The surface this antibody Fv covers is a stretch of β-strands and adjoining loops on a BssS family protein from Pantoea. It mixes aliphatic and aromatic side chains with polar groups and with glycines, which leave the strand backbone accessible. All structures and outcomes here are computed, so each change in binding is a prediction rather than a measurement.

Target sequence: MNEFNRFTFYPVTGWHIGPLSDHQALVLQFGYVDPDAPDEQALQESRFFGLTLEMARVLVNHLSEQIARAEQETGNVTKQ

Starting design: VH: QVQLQQSGPELVRPGASVKMSCKASGYIFTDSRMHWVKQRPGQALEWIGMILPGYGLTTLNQKFRGKATLNVDKSSNTAYMQLSSLTSEDSAVYYCARSLGNEYYWGQGTTLTVSS VL: DIQMTQSPASLSASVGETVTITCRASENILTSLTWYQQKQGKSPQLLVYNADILEEGVPSRFSGSGSGTQFSLKINSLQPEDFGGYFCQHEWLFRWTFGGGTKLEVK

Computed backbone of the complex, before any changes:
């Protein structure tokens, strides 16, 4: 089990994303690894998650902000 | 500047095994998927399988189970495919291809000829 | 497993004509459909990804369309360099599936 600061997480290795036919939402699915499973069961597919377009837009912005923070922290030896 | 450099042509006899390589550069090898694809002359592409280099985990097309084995060497950023019990049906060009999301890049191909 | 049915298998056309190649998926694949050109003896070259997004450097006479189960590649005003092989590809997480291919030949 992957743990960091009390978070159990599964590495994402791919995704499937696209609009629904009504064009009011996106569908998102992840491919991921369960590192605690035997090799023959380690590759996993998530459920399908639906996002409204506005929720998706907000998520993109939040991801961009956290990427920028993470990139700055890779040099954080000089930023105490 | 993604580059996938595949090993050179192989001429082998039926019943033998062959191991071909695909050396990757210009991206983080362990963050992407590596696929292998077969193409016989004048025919459609066939997906052989995929390996996650960071984990060594694989998924094979059932047609190639027992025929193909996929491995990586993370220290040299190189993917390998071994084909066993070769027959003339294995004569083809074999491609490696990297994928991450919808980004795809293909090697130049390795030609395998199985001949008596 | 998802099946990709590509048509036509071969197509003859003249320079300046417009052609359309289609792929049909056996199940809804959203927009996860990629188009390639393949010249004889060469590796595939990416034309369109995510059904309708043109790869950088690909001429604008190429366009893709579709979603769900029906997809098309359109080539407007064919040029001599456009003759060759074309195929669609679908990636669903860990697996790839290819269409049967279309050979585009000069009439």
């Amino acid at each position: 089990m992957n743990e960091f600061n009390r978070f159990t997480f599964y590495p994402v290795t791919g995704w499937h994303i696209g609009p629904l036919s009504d064009h009011q939402a996106l569908v998102l699915q992840f491919g991921y690894v369960d590192p605690d499973a035997p090799d023959e069961q380690a590759l996993q597919e998530s459920r399908f998650f639906g996002l409204t377009l506005e929720m998706a837009r907000v998520l993109v912005n939040h991801l961009s902000e956290q990427i920028a923070r993470a990139e700055q922290e890779t040099g954080n030896v000089t930023k105490q | 500047q993604v580059q996938l450099q595949q090993s050179g042509p192989e001429l082998v006899r039926p019943g033998a095994s062959v191991k071909m390589s695909c050396k990757a550069s210009g991206y983080i090898f362990t963050d992407s998927r590596m696929h292998w694809v077969k193409q016989r002359p004048g025919q459609a592409l066939e997906w052989i399988g995929m390996i996650l280099p960071g984990y060594g985990l694989t998924t094979l097309n059932q047609k190639f189970r027992g025929k193909a084995t996929l491995n990586v060497d993370k220290s040299s950023n190189t993917a390998y495919m071994q084909l066993s019990s070769l027959t003339s049906e294995d004569s083809a060009v074999y491609y490696c291809a990297r994928s991450l999301g919808n980004e795809y890049y293909w090697g130049q191909g390795t030609t395998l000829t199985v001949s008596s | 497993d998802i099946q990709m049915t590509q048509s036509p298998a071969s197509l003859s056309a003249s320079v300046g004509e417009t052609v359309t190649i289609t792929c049909r998926a056996s199940e809804n694949i959203l927009t996860s459909l990629t188009w390639y050109q393949q010249k004889q003896g060469k590796s595939p070259q990416l034309l369109v990804y995510n059904a309708d997004i043109l790869e950088e450097g690909v001429p604008s006479r190429f366009s893709g369309s579709g979603s769900g189960t029906q997809f098309s590649l359109k080539i407007n005003s064919l040029q001599p360099e456009d003759f060759g092989g074309y195929f669609c590809q679908h990636e669903w997480l860990f697996r790839w599936t290819f269409g049967g291919g279309t050979k585009l030949e000069v009439k």

Binder residues carry H: for the heavy chain or L: for the light chain, and residues without a prefix belong to the target. Numbering runs sequentially along each chain rather than following an antibody scheme. Each step modifies the working design, the best one so far.

The first step changes L:phenylalanine 94 to leucine, and predicted affinity decreases. In CDR-L3, the phenylalanine rests against Gly31 and Leu43, whereas leucine leaves both and meets Glu45. A flat ring probably covers the backbone at a glycine better than a branched side chain does. L:Phe94 stays.

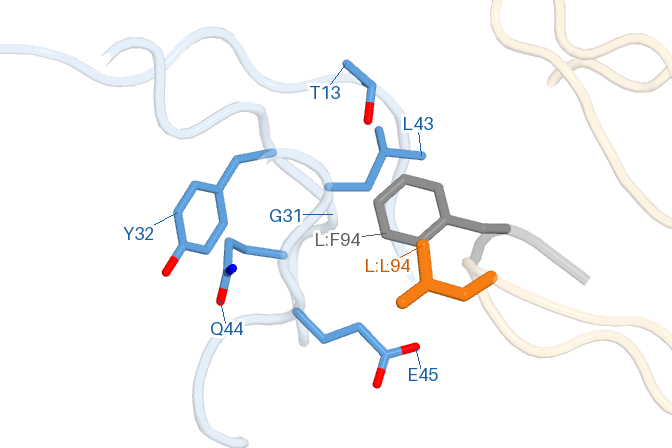
L:phenylalanine 94 to leucine, with the old side chain gray, the new one orange, and target residues including Gly31, Leu43 and Glu45 blue. The close-ups each come from a single predicted structure, whose polar contacts are dashed; only those that persist from model to model count as bonds in the text.

Next comes H:threonine 58 to alanine, in CDR-H2, and the computed verdict is an equivalent binder. Either residue only grazes Leu43, so the threonine hydroxyl seems to contribute little. Neighbouring H:Thr59 settles against Leu43 without a clear benefit, and the substitution is not kept.

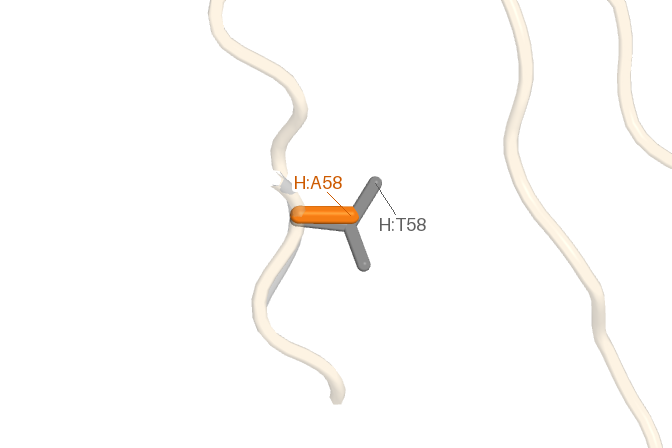
H:threonine 58 to alanine, with no target residue near enough to draw.

Changing L:leucine 93 to phenylalanine produces looser predicted binding than the working design. This CDR-L3 leucine spans Trp15, Gln29, Phe30, Gly31 and Glu45. The ring retains only Gly31 and Glu45, and L:Leu30 loses Gly18. In this setting, the stiffer side chain appears to give up packing without replacing it.

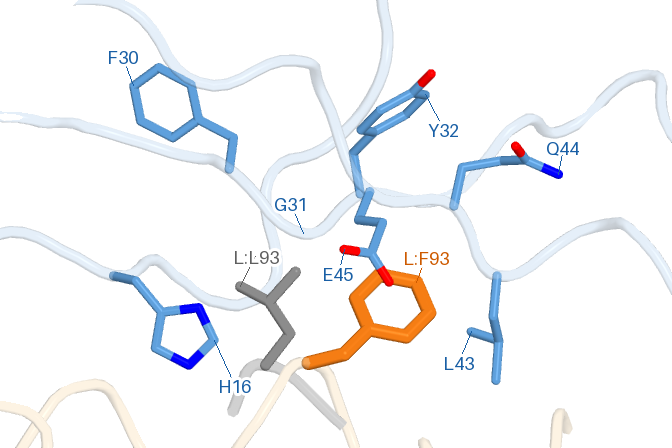
L:leucine 93 to phenylalanine, near Phe30, Gly31 and Glu45.

Together, H:tyrosine 55 to leucine and L:leucine 93 to glycine seem strongly unfavorable to modelled binding. Beforehand, the CDR-H2 tyrosine covers Pro11 and Val33, while L:Leu93 lies across the strands. The variant cannot be placed reliably, so its contacts are unknown. Removing nonpolar surface from both chains is a plausible cause, though neither substitution can be singled out.

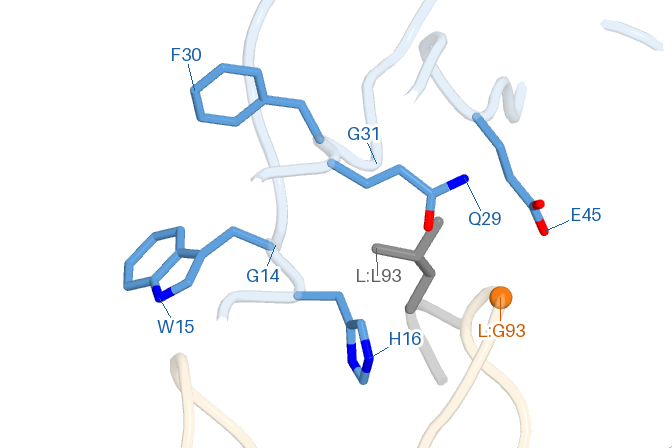
L:leucine 93 to glycine, laid onto the earlier design's pose beside Trp15, Gln29 and Phe30.

With L:phenylalanine 94 to histidine, the variant is expected to bind about as well as the working design. Histidine preserves the contacts with Gly31 and Leu43 and adds a hydrogen bond to Thr13. Given the leucine result, a flat ring appears to be what matters, and the new bond may only repay the cost of burying a polar group. Phenylalanine is retained.

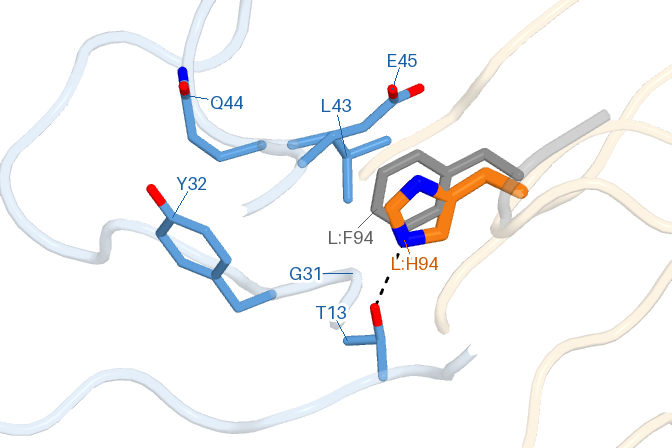
L:phenylalanine 94 to histidine, with Thr13, Gly31 and Leu43.

On changing H:arginine 33 to phenylalanine and H:glycine 101 to valine, predicted affinity falls. The CDR-H1 arginine only brushes Thr13 and Gly14, as the CDR-H3 glycine does Trp15. Phenylalanine now presses on Thr13, and valine on Gly14 and Trp15. These fuller contacts do not explain the loss, and the pair is dropped.

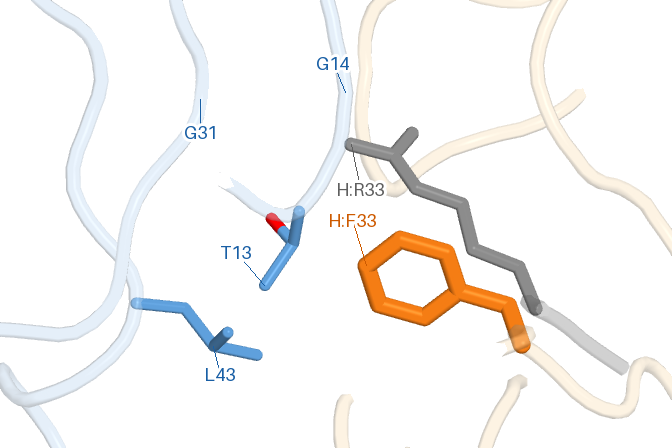
H:arginine 33 to phenylalanine, beside Thr13 and Gly14.

For L:serine 32 to phenylalanine, in CDR-L1, the predicted verdict is an improved binder. Serine hardly reaches His16, but the ring lies against both His16 and Ile17, plausibly burying surface that was left open.

The interface also shifts around it. H:Thr59 gains Leu43, H:Leu100 gains Trp15, and L:Leu30 trades Gly18 for Phe48, while L:Thr31 leaves Pro19 and L:Trp92 leaves His16. L:Phe32 enters the working design.

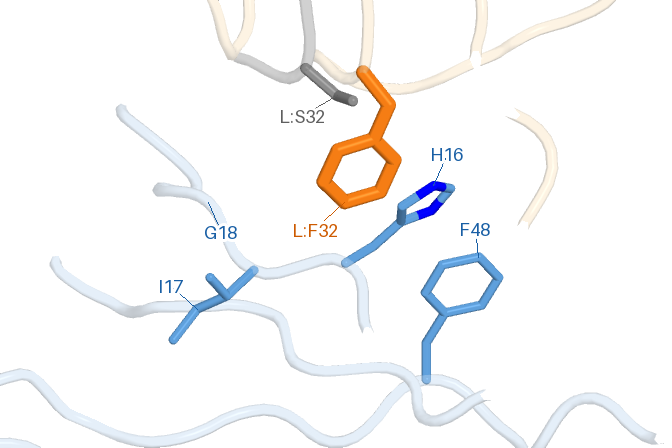
L:serine 32 to phenylalanine, with His16, Ile17, Gly18 and Phe48.

Against this new working design, H:glycine 101 to isoleucine produces much looser computed binding. Where glycine skims Trp15, isoleucine engages Trp15 and His16. However, H:Arg33 loses a hydrogen bond to the Thr13 backbone and H:Thr59 loses Leu43, suggesting that the bulk pushes the heavy chain out of position.

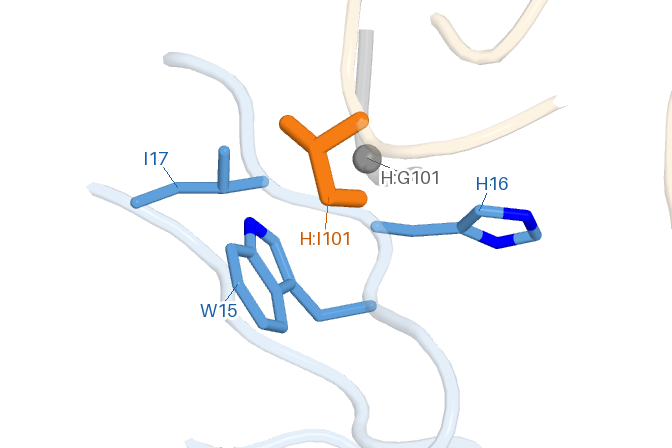
H:glycine 101 to isoleucine, near Trp15, His16 and Ile17.

Pairing H:leucine 52 to proline with H:tyrosine 55 to tryptophan appears highly unfavorable to predicted binding. Proline keeps the contacts with Thr13 and Leu43, and tryptophan those with Pro11 and Val33. H:Thr59 parts from Leu43, which hardly explains so large a drop. Proline may strain CDR-H2, or the larger ring may fit poorly.

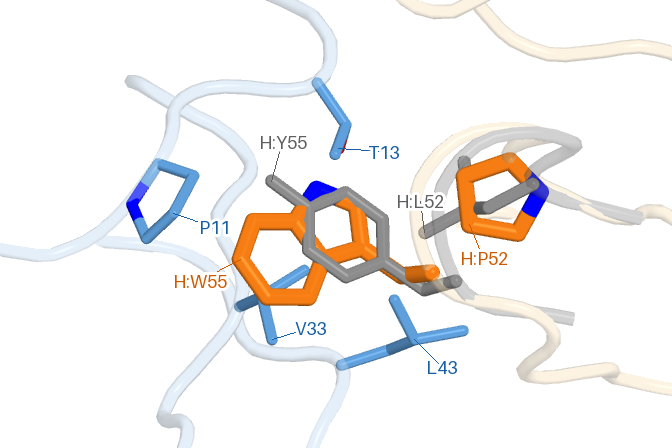
H:leucine 52 to proline and H:tyrosine 55 to tryptophan, with Pro11, Thr13, Val33 and Leu43.

The H:tyrosine 27 to histidine variant is expected to bind less tightly than the working design. Neither residue holds a lasting contact with the target, so the interface offers no direct explanation. The tyrosine may help shape CDR-H1, and it stays.

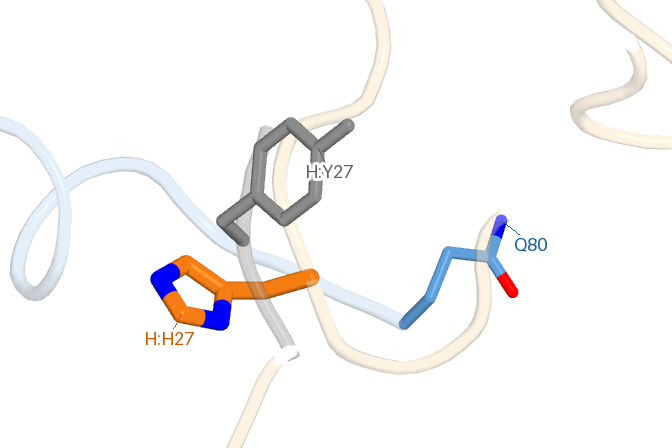
H:tyrosine 27 to histidine, with the target's Gln80.

When the next step changes H:phenylalanine 29 to aspartate, modelled affinity decreases. This CDR-H1 position has no stable target contact before or after, yet the H:Arg33 bond to Thr13 and the H:Thr59 contact with Leu43 disappear. A phenylalanine here usually points into the antibody's core, where a charge could unsettle the loop.

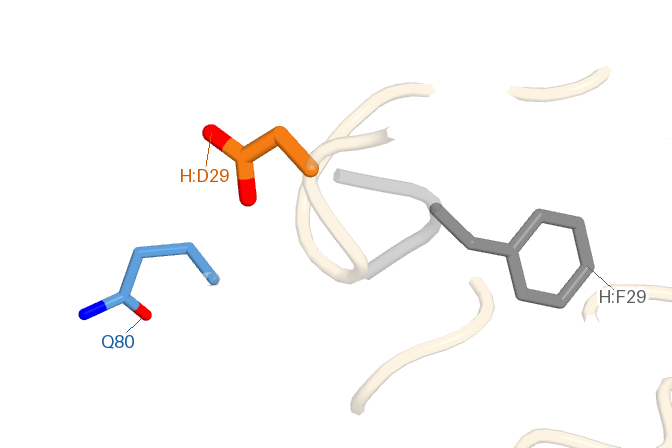
H:phenylalanine 29 to aspartate, with the old binder laid onto the new pose and Gln80 drawn.

For H:leucine 57 to glycine combined with H:asparagine 102 to leucine, the computed verdict is an impaired binder. In CDR-H3, the new leucine firms up a faint contact with Ile17. In CDR-H2, glycine gives up the hold on Val33, Asp39, Ala42 and Leu43, and H:Thr59 also leaves Leu43. The loss probably outweighs the gain, although the substitutions are not tested separately.

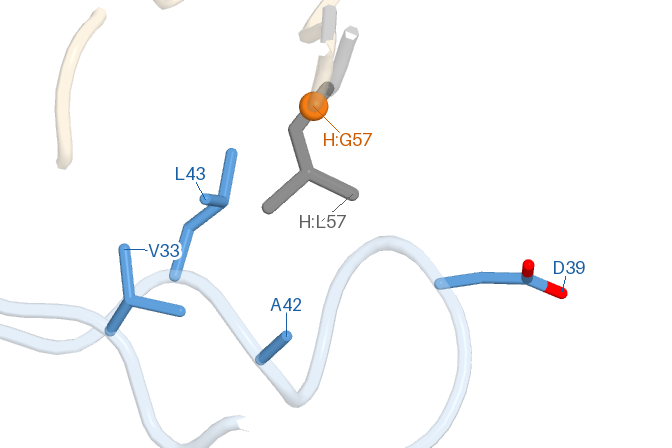
H:leucine 57 to glycine, beside Val33, Asp39, Ala42 and Leu43.

Changing L:phenylalanine 32 to proline gives far looser predicted binding than the working design. Proline loses His16 and scarcely reaches Ile17. L:Asn50 also loses a hydrogen bond to the Ile17 backbone, and H:Thr59 loses Leu43. Proline probably lacks the necessary reach and may also bend CDR-L1.

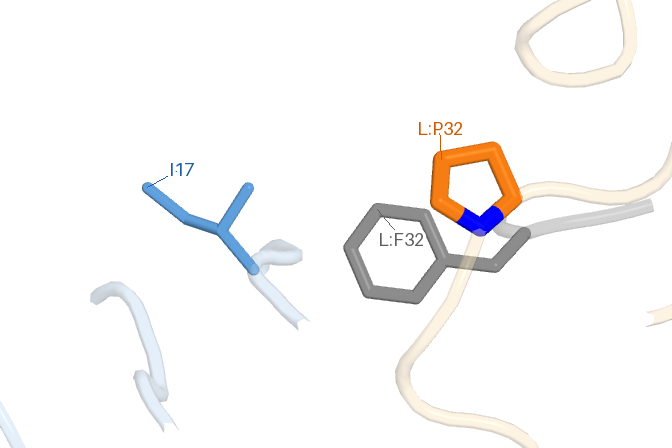
L:phenylalanine 32 to proline near Ile17, with the old binder laid onto the new pose.

In CDR-H3, H:leucine 100 to phenylalanine with H:asparagine 102 to glycine looks unfavorable to computed binding. Leucine leans on Trp15, but the phenylalanine finds no steady partner. Glycine merely swaps a light touch on Ile17 for one on Trp15. Lost packing or a more flexible loop could be responsible, and neither substitution is kept.

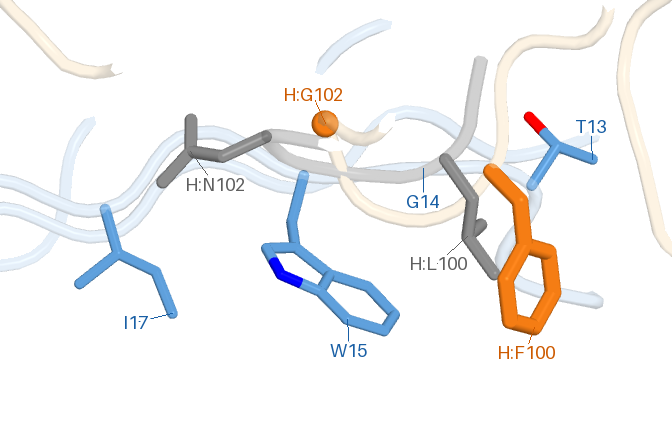
H:leucine 100 to phenylalanine and H:asparagine 102 to glycine, with Trp15 and Ile17.

With L:phenylalanine 32 to tyrosine, the variant is predicted to bind much less tightly than the working design. The ring still meets His16 but loses Ile17, and the H:Arg33 bond to the Thr13 backbone goes too. Only a hydroxyl has been added, so the site may lack either room or a polar partner for it.

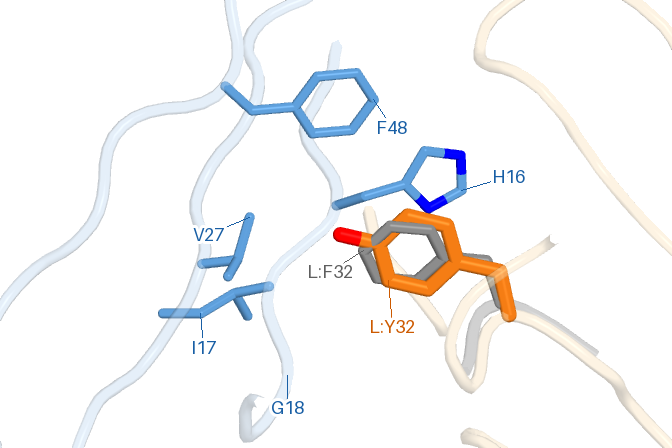
L:phenylalanine 32 to tyrosine, among His16, Ile17, Val27 and Phe48.

After changing H:glycine 101 to methionine, predicted affinity drops sharply. Methionine makes fuller contact with Trp15, while H:Thr59 loses Leu43. A flexible side chain thus fares badly just as branched isoleucine does, suggesting that the position needs glycine's small size or backbone freedom. The earlier pair containing valine fits this reading.

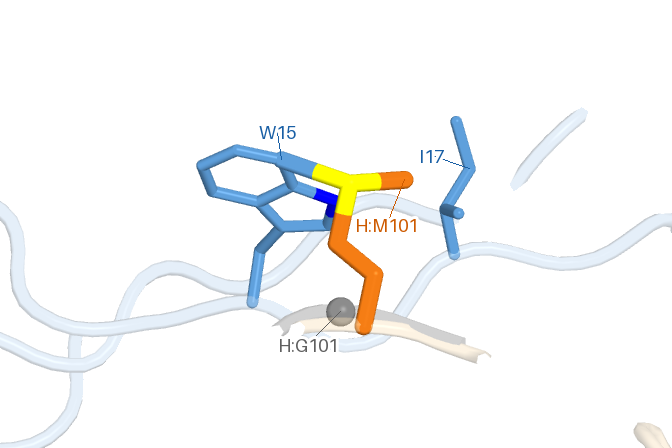
H:glycine 101 to methionine, beside Trp15 and Ile17.

For H:serine 32 to glycine together with L:leucine 93 to phenylalanine, the predicted verdict is an improved binder. The CDR-H1 serine has no steady contact, whereas glycine lightly touches Thr13. In CDR-L3, phenylalanine gives up Trp15, His16, Gln29, Phe30 and Gly31 for Leu43 and Gln44, keeping both the packing and the backbone hydrogen bond with Glu45.

The same phenylalanine lowers predicted affinity when placed alone in the starting design. Its effect may depend on L:Phe32, or the glycine may supply the gain, and this step cannot separate those possibilities. Both substitutions are carried forward.

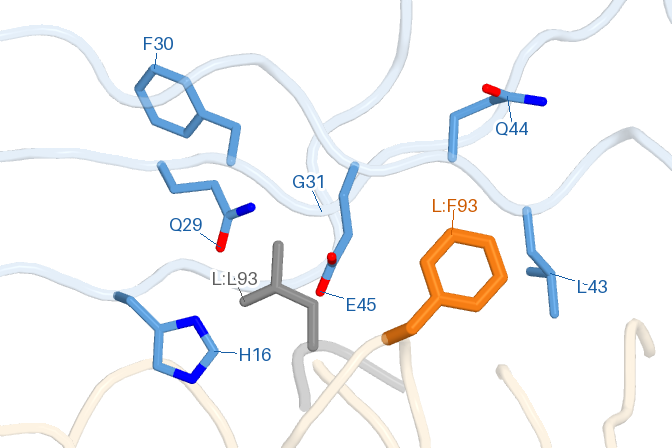
L:leucine 93 to phenylalanine, with Gly31, Leu43, Gln44 and Glu45.

The best design overall therefore carries L:serine 32 to phenylalanine, H:serine 32 to glycine and L:leucine 93 to phenylalanine. It is predicted to bind far better than the start, with moderate confidence in the modelled interface.

Final design: VH: QVQLQQSGPELVRPGASVKMSCKASGYIFTDGRMHWVKQRPGQALEWIGMILPGYGLTTLNQKFRGKATLNVDKSSNTAYMQLSSLTSEDSAVYYCARSLGNEYYWGQGTTLTVSS VL: DIQMTQSPASLSASVGETVTITCRASENILTFLTWYQQKQGKSPQLLVYNADILEEGVPSRFSGSGSGTQFSLKINSLQPEDFGGYFCQHEWFFRWTFGGGTKLEVK

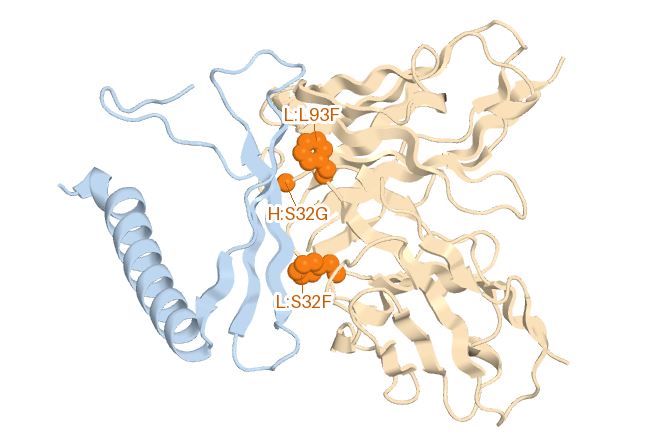
The final complex, with the target pale blue, the binder pale orange, and side chains that differ from the start as orange spheres.

Against this target, the predictions favor nonpolar packing across the strands, supported by backbone hydrogen bonds from L:Glu91 to His16 and from L:Phe93 to Glu45. In the light chain, they favor L:Phe32 against His16, Ile17 and Val27, and a flat ring, L:Phe94 or L:His94, over Gly31 and Leu43. L:Phe93 is supported only in the company of L:Phe32 and H:Gly32.

In the heavy chain, the favored design keeps aliphatic H:Leu52 and H:Leu57 with H:Thr59 around Leu43, aromatic H:Tyr55 on Pro11 and Val33, and H:Leu100 on Trp15, although the evidence for these comes from contacts and paired substitutions. The predictions argue against bulk at H:Gly101, against tyrosine or proline in place of L:Phe32, and against polar replacements for H:Tyr27 and H:Phe29, even though neither makes steady contact with the target.